Client: The target is a polyketide cyclase from Micrococcales, possibly one domain of it: MSETRHVTTIIDRPAAEVYDFVRDPQNLPRWAAGLGGTDVQHEVEQWSMNTPMGRVLISFVPENPYGVLDHSVTLPTGESTLNPMRVISVDDQRSEVIFSLRRAAMSEDEFEADAEAVAEDLAELTEILEKH

The starting binder is a nanobody: QVQLVESGGGMVQPGGSLRLSCAASGFTFSDSDMSWVRRAPGKGPEWVSDIRGDDGEKWYADSVKGRFTISRDNAKNTLYLQMNSLKPEDTALYYCARVKYVWGIKILHWGQGTQVTVSS

Predicted complex (target, then binder):
Amino acid sequence: MSETRHVTTIIDRPAAEVYDFVRDPQNLPRWAAGLGGTDVQHEVEQWSMNTPMGRVLISFVPENPYGVLDHSVTLPTGESTLNPMRVISVDDQRSEVIFSLRRAAMSEDEFEADAEAVAEDLAELTEILEKH
Amino acid sequence: QVQLVESGGGMVQPGGSLRLSCAASGFTFSDSDMSWVRRAPGKGPEWVSDIRGDDGEKWYADSVKGRFTISRDNAKNTLYLQMNSLKPEDTALYYCARVKYVWGIKILHWGQGTQVTVSS
Repeated sequence: MSETRHVTTIIDRPAAEVYDFVRDPQNLPRWAAGLGGTDVQHEVEQWSMNTPMGRVLISFVPENPYGVLDHSVTLPTGESTLNPMRVISVDDQRSEVIFSLRRAAMSEDEFEADAEAVAEDLAELTEILEKH
Repeated sequence: QVQLVESGGGMVQPGGSLRLSCAASGFTFSDSDMSWVRRAPGKGPEWVSDIRGDDGEKWYADSVKGRFTISRDNAKNTLYLQMNSLKPEDTALYYCARVKYVWGIKILHWGQGTQVTVSS
């Protein structure tokens, strides 16, 4: 069985525009409905925001020219999850966003439900960016 | 906003029965996996029972099998725990919990709990 699901969307915007939007944690509440974040704060080395799970820490990999948007979400308990994420160019006007979801200990139904929720978040991201 | 409100706890003698309820709101209850978890005095949380949202399949900790029954009423957004043949070691604060994964993170949200005390 595959242990990873690549959830993707095509966005009719240049990759640099998509990258700049997604890597800015202040934008997360606008599109990442699954996290349910509010009150995004810049900490010394990372970002935090309020969620139904408590105040979480968000850490993207350093800014890079390769479209790497890997990030970790750390709960107040210290439990952390790393999500591989990429934006790649399709052409000068279009991009593909790839969110890689690990099954880990999830049941098949749990994995499918989380993948569907991620797909909904990516659809919202697409809608927001294509309105610009 | 997710809300879980447990009720139905109380004091009962050994061998007695109680039925716990959990009123849920702020999410699609029928699609959610639900759990009962308990915390005895001076101990960490102990899983008691699960019920799935999609097919209603049920699971129990060995310590409660045959005595406790989890159930749900999706029309009323309510989770239940029927507890029979209660023992002093069942004394605990009982929590209703929603299980959800968000971007790969396992989330358990639980309410305030309802106290069950089993003593002579």

Where is the site?

Consultant: It spans target helices, strands and loops, mixing hydrophobic residues such as Trp31, Leu35, Leu75 and Phe99 with polar ones such as Ser107, Glu110, Asp114 and Asp121. Every structure and outcome here is computed, with nothing measured in a lab. Numbering runs sequentially along each chain, without an antibody scheme.

Client: What does p.Tyr101Val + p.Gly104Lys + p.Ile107Leu do in the binder's CDR3?

Consultant: The starting design has no reliable placement, so the original contacts are unknown. This variant ranks worse. It also lacks a dependable pose, leaving no structural explanation.

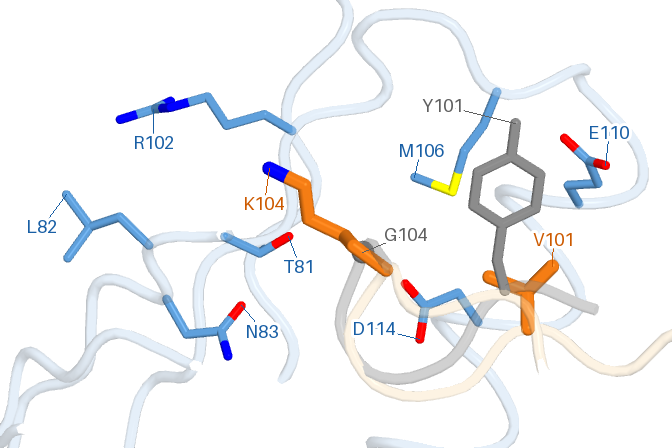
Binder mutations p.Gly104Lys + p.Tyr101Val with target Thr81, Met106 and Asp114; old side chains are gray, new ones orange and target residues blue. Dashes in these pictures mark polar contacts in a single prediction; the description keeps to bonds found in a majority of the models.

Client: And p.Asp54His + p.Trp103Ser?

Consultant: These sit in CDR2 and CDR3, with no known partners. The pair ranks lower than the start, and its placement is too uncertain to say why.

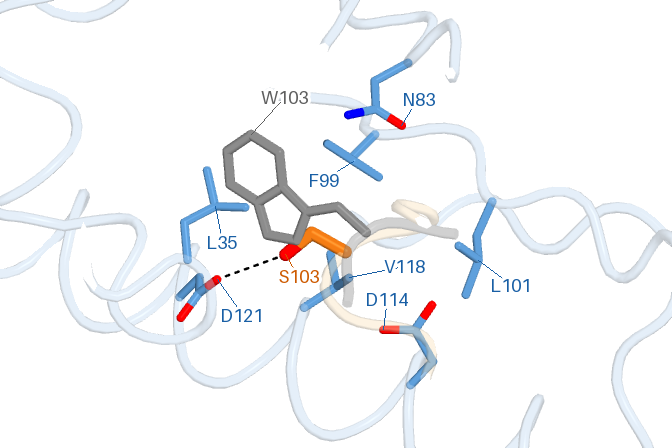
Binder mutation p.Trp103Ser with target Leu35, Phe99 and Asp121.

Client: How about p.Tyr101Asn + p.Trp103Tyr?

Consultant: Neither CDR3 residue has assignable contacts. The change is expected to hurt, again without a trustworthy pose to explain it. The start remains the current lead.

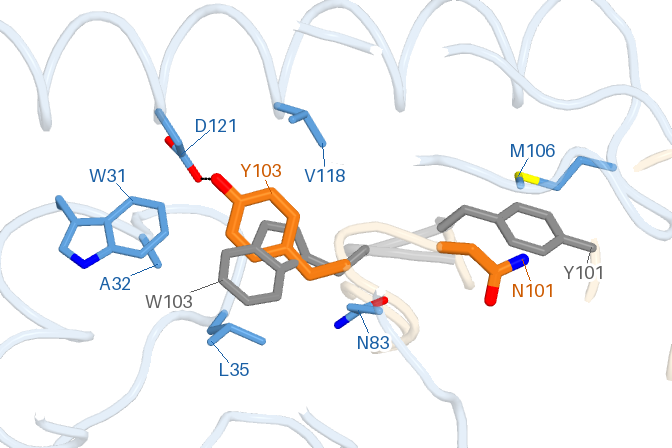
Binder mutations p.Trp103Tyr + p.Tyr101Asn with target Trp31, Leu35 and Met106.

Client: What about p.Asp31Lys + p.Val102His?

Consultant: The old residues, in CDR1 and CDR3, likewise have no defined partners. This variant ranks better and becomes the current lead, with a credible pose. Binder His102 rests against target Gly34, Leu35 and Ala117 and hydrogen-bonds to Asp121, while binder Lys31 grazes target Ser107 and Asp109. The hydrogen bond and a charge reversal near an acidic patch may both help, but their effects cannot be separated.

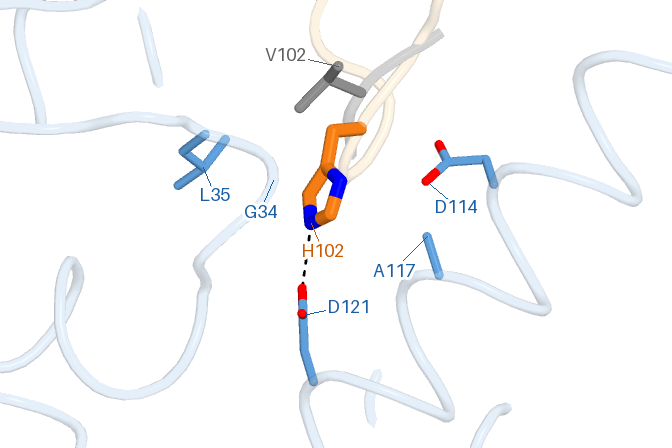
Binder mutation p.Val102His with target Gly34, Leu35, Ala117 and Asp121.

Client: From there, p.Asp50Ser + p.Gly53Ser + p.Asp54Leu in CDR2?

Consultant: Binder Asp50 lies near the similarly charged target Glu79, and binder Gly53 brushes target Ser107. Binder Asp54 forms a salt bridge with target Arg103, contacts Ser107 and hydrogen-bonds to the Glu108 backbone. The variant ranks far worse and loses its reliable pose. Leucine cannot make aspartate's polar bonds, which may outweigh any relief of repulsion.

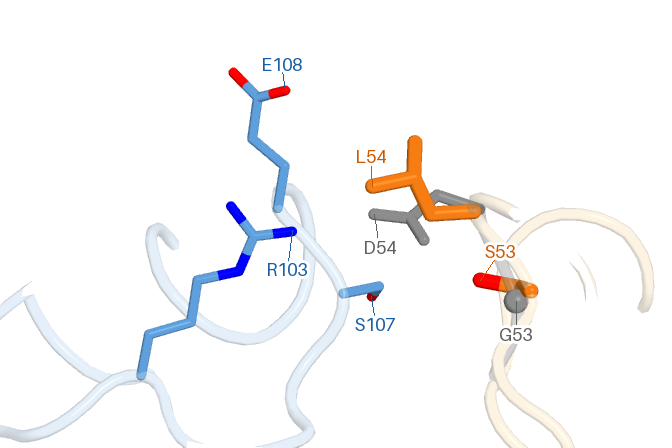
Binder mutations p.Asp54Leu + p.Gly53Ser, laid onto the earlier pose, with target Arg103, Ser107 and Glu108.

Client: And p.Arg52Thr + p.Asp54Tyr + p.Trp103Leu?

Consultant: Binder Arg52 leans on target Ser107, close to the positive target Arg103 that binder Asp54 pairs with. Binder Trp103 nestles among target Leu28, Trp31, Ala32, Leu35, His71 and Phe99, hydrogen-bonding to Asp121 and, through its backbone, to Asn83 and Asp114. The change is predicted to weaken binding greatly. No clear pose remains; leucine plausibly underfills that pocket, though the salt bridge is removed too.

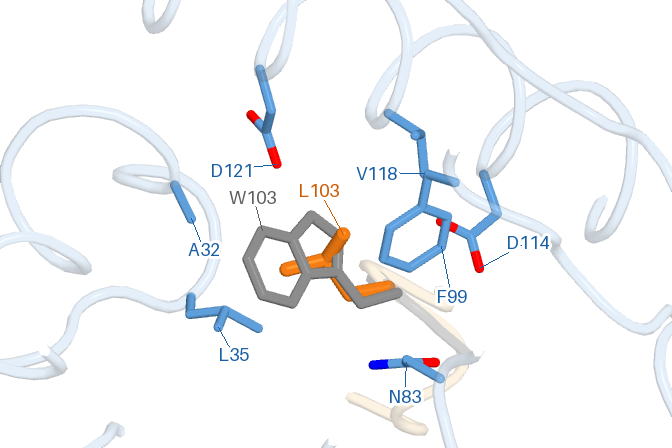
Binder mutation p.Trp103Leu with target Ala32, Leu35, Phe99 and Asp121.

Client: What happens with p.Lys31Tyr + p.Tyr101Leu + p.His102Glu?

Consultant: Binder Lys31 is peripheral, whereas binder Tyr101 lies against target Met106, Glu110 and Asp114, and binder His102 bonds to target Asp121. This ranks far lower, with no secure placement. Glutamate may be repelled by the nearby target acids, and losing the tyrosine ring could add to the cost.

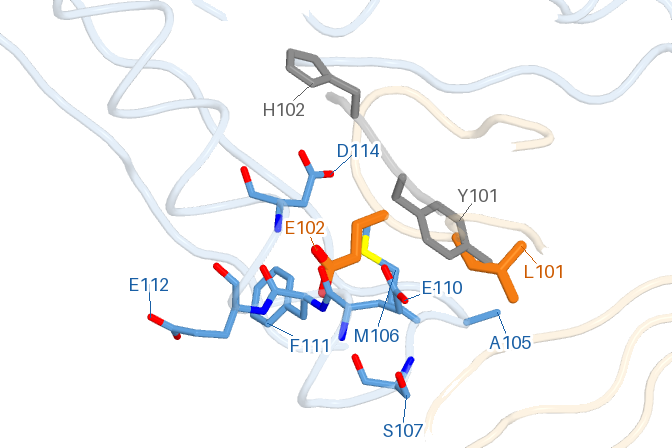
Binder mutations p.His102Glu + p.Tyr101Leu, laid onto the earlier pose, with target Met106, Glu110 and Asp114.

Client: How does p.Asp33Ser + p.His102Ile fare?

Consultant: Binder Asp33, in CDR1, hydrogen-bonds to the side chain and backbone of target Ser107; binder His102 meets target Gly34, Leu35, Ala117 and Asp121. The pair is predicted to strengthen binding and joins the current lead. Binder Ser33 bonds to target Glu110 through both backbone and side chain, while binder Ile102 contacts only target Gly34. Removing an acid near target Glu110 may explain the gain, but neither mutation is tested alone.

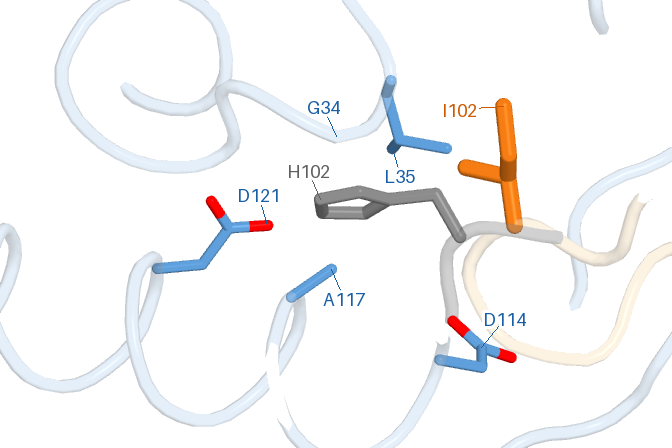
Binder mutation p.His102Ile with target Gly34, Leu35 and Asp121.

Client: And p.Asp54Asn + p.Tyr101Glu + p.Ile107Phe?

Consultant: Binder Asp54 now contacts target Ser107 and Glu108, near the like-charged Asp109. Binder Tyr101 keeps its partners, and binder Ile107 touches target Met53 and Leu75. The variant ranks far worse and cannot be placed reliably. One likely problem is putting glutamate beside target Glu110 and Asp114.

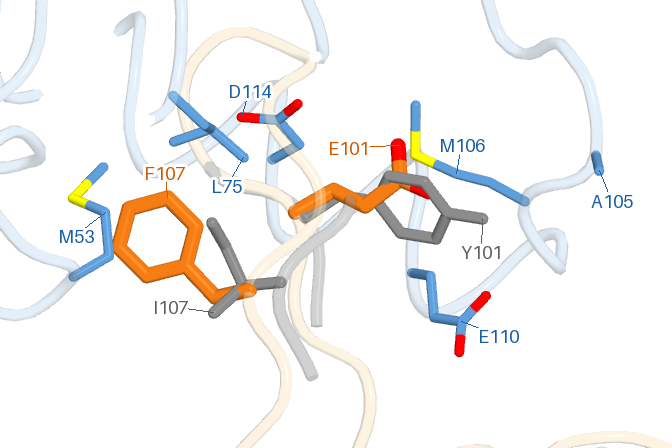
Binder mutations p.Tyr101Glu + p.Ile107Phe with target Met53, Leu75, Glu110 and Asp114.

Client: What of p.Gly53Gln + p.Asp54His + p.Trp103Tyr?

Consultant: Binder Gly53 and Asp54 adjoin target Ser107, and binder Trp103 occupies the hydrophobic pocket. These mutations are expected to hurt badly. The pose becomes uncertain, suggesting that a smaller aromatic ring may not replace tryptophan, although the CDR2 changes could also be responsible.

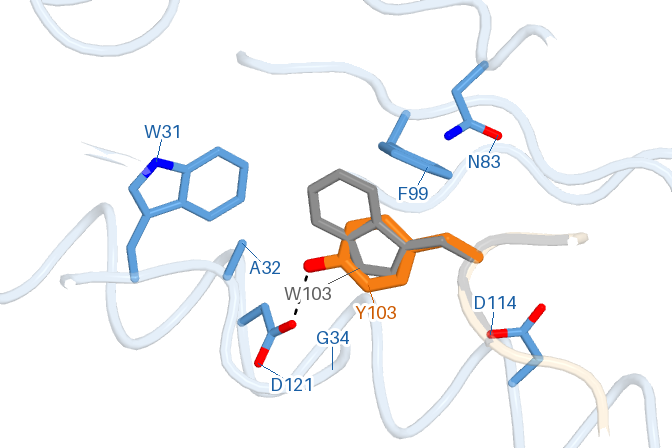
Binder mutation p.Trp103Tyr with target Trp31, Phe99 and Asp121.

Client: And p.Ile102Gln + p.Trp103Val?

Consultant: Binder Ile102 sits on target Gly34, beside the pocket holding binder Trp103. This ranks far lower, without a convincing pose. Valine offers neither the indole's broad surface nor its hydrogen-bond donor, a probable cost, though glutamine may contribute.

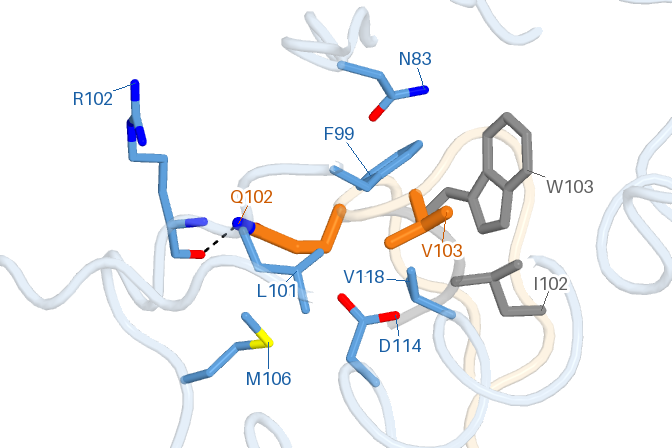
Binder mutations p.Trp103Val + p.Ile102Gln with target Asn83, Phe99 and Asp114.

Client: How about p.Gly53Ser + p.Val99Ile + p.Lys106Arg?

Consultant: All three binder residues make glancing contacts: Gly53 with target Ser107, Val99 with target Glu110, and Lys106 with target Leu75 and Glu79. The variant ranks higher and becomes the current lead. Binder Ser53 gains a hydrogen bond to target Ser107, while the two CDR3 replacements keep their light contacts. That bond is a plausible but unproven cause. The same serine appears in the poorly ranked CDR2 variant, where its companions may be responsible.

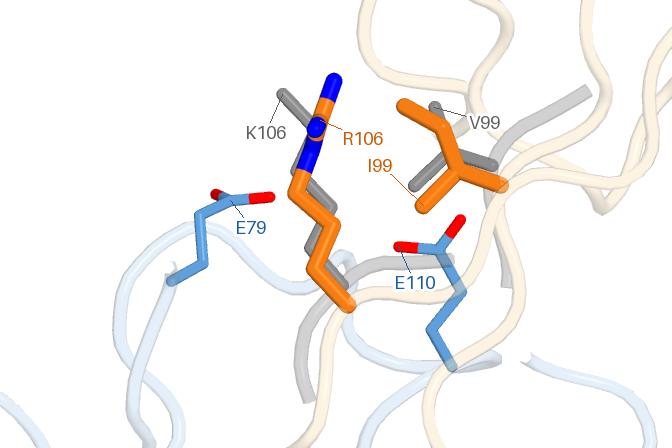
Binder mutations p.Lys106Arg + p.Val99Ile with target Glu79 and Glu110.

Client: What does p.Ser33Lys + p.Arg52Tyr + p.Ile102Lys do?

Consultant: Binder Ser33 bonds to target Glu110, binder Arg52 bonds to the target Ala105 backbone and touches Ser107, and binder Ile102 meets target Gly34. The change is predicted to weaken binding sharply, leaving no dependable pose. Lost hydrogen bonds and crowding may outweigh any attraction between the lysines and this acidic surface.

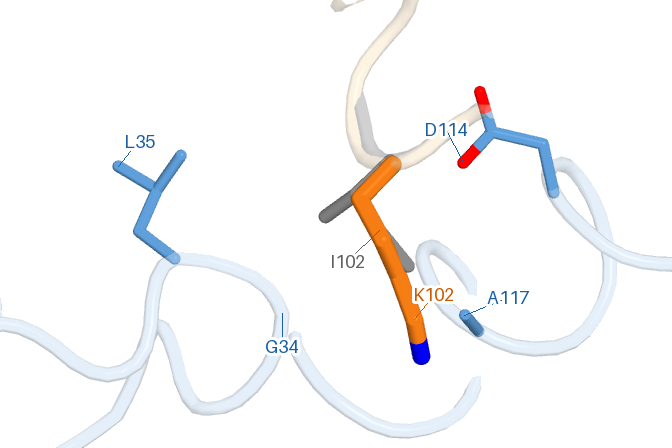
Binder mutation p.Ile102Lys with target Gly34, Leu35 and Asp114.

Client: And p.Tyr101Phe + p.Ile102Phe + p.Ile105Arg?

Consultant: Binder Tyr101 covers target Met106, Glu110 and Asp114, binder Ile102 touches target Gly34, and binder Ile105 lies across target Val73, Leu75 and Thr81. This ranks far worse, and the placement is unresolved. Arginine probably suits that largely nonpolar strand surface poorly, but either phenylalanine could share the blame.

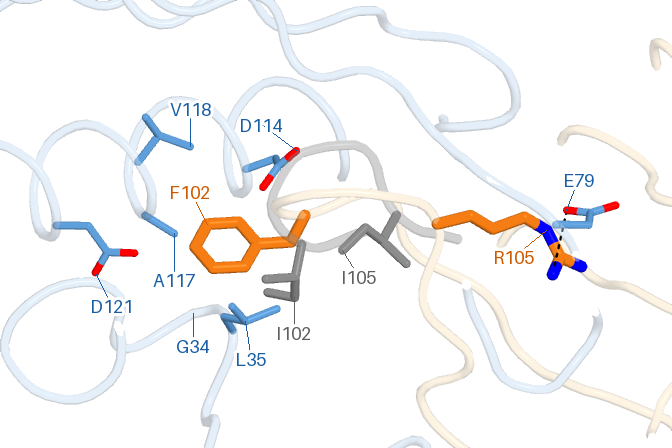
Binder mutations p.Ile105Arg + p.Ile102Phe with target Gly34, Leu35, Glu79 and Asp121.

Client: What about p.Gly104Arg + p.Ile107Leu?

Consultant: The backbone of binder Gly104 bonds to target Asp114, and binder Ile107 contacts target Met53. The pair ranks lower. Both interactions survive, and binder Arg104 adds contacts with target Thr81, Leu101, Arg102 and Met106, plus a bond to the Leu82 backbone. However, binder Tyr101 loses its packing against target Asp114. The added bulk may disturb its neighbours, so more contacts need not mean a better design.

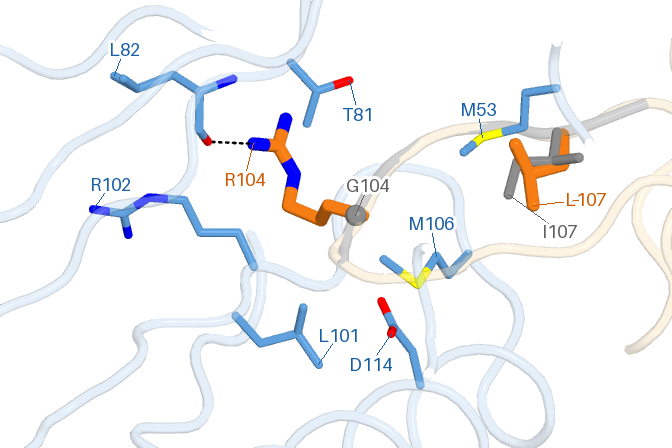
Binder mutations p.Gly104Arg + p.Ile107Leu with target Met53, Thr81, Leu82 and Asp114.

Client: And p.Ile102Asn + p.Arg106Tyr?

Consultant: Binder Ile102 rests on target Gly34, and binder Arg106 skims target Leu75 and Glu79. This is expected to hurt greatly, and no reliable pose emerges. Such modest contacts do not explain so large a drop.

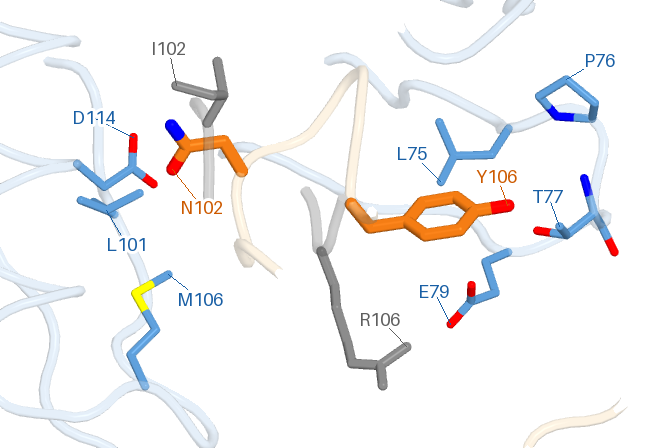
Binder mutations p.Ile102Asn + p.Arg106Tyr, laid onto the earlier pose, with target Leu75, Glu79 and Asp114.

Client: Which design ranks best overall?

Consultant: The current lead, carrying p.Asp31Lys + p.Asp33Ser + p.Gly53Ser + p.Val99Ile + p.Val102Ile + p.Lys106Arg. It ranks far better than the start and has a confidently predicted interface: QVQLVESGGGMVQPGGSLRLSCAASGFTFSKSSMSWVRRAPGKGPEWVSDIRSDDGEKWYADSVKGRFTISRDNAKNTLYLQMNSLKPEDTALYYCARIKYIWGIRILHWGQGTQVTVSS

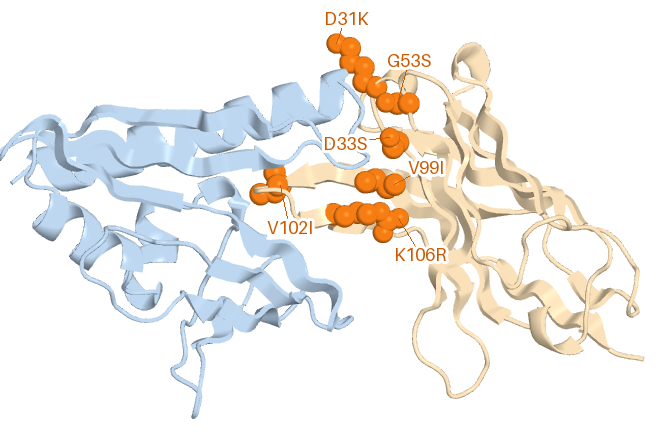
The final complex, with the target pale blue, the binder pale orange and side chains differing from the start as orange spheres.

Client: What does this target want from a binder?

Consultant: In the binder's CDR3, the predictions favor Trp103 filling the hydrophobic pocket and bonding to target Asp121. Around it, they favor binder Tyr101 against target Met106, Glu110 and Asp114, a compact binder Gly104, and isoleucines at binder positions 102, 105 and 107, though histidine also serves at 102.

In CDR1 and CDR2, they favor polar partners: binder Lys31 beside target Asp109, a small Ser33 bonding to target Glu110, and binder Arg52, Ser53 and Asp54 around target Ser107, with the aspartate pairing with target Arg103.

They disfavor shrinking binder Trp103, replacing binder Asp54, acids at binder positions 101 or 102, and long positive side chains at 33, 102, 104 or 105. Because every variant combines mutations, each of these single-position preferences remains an inference.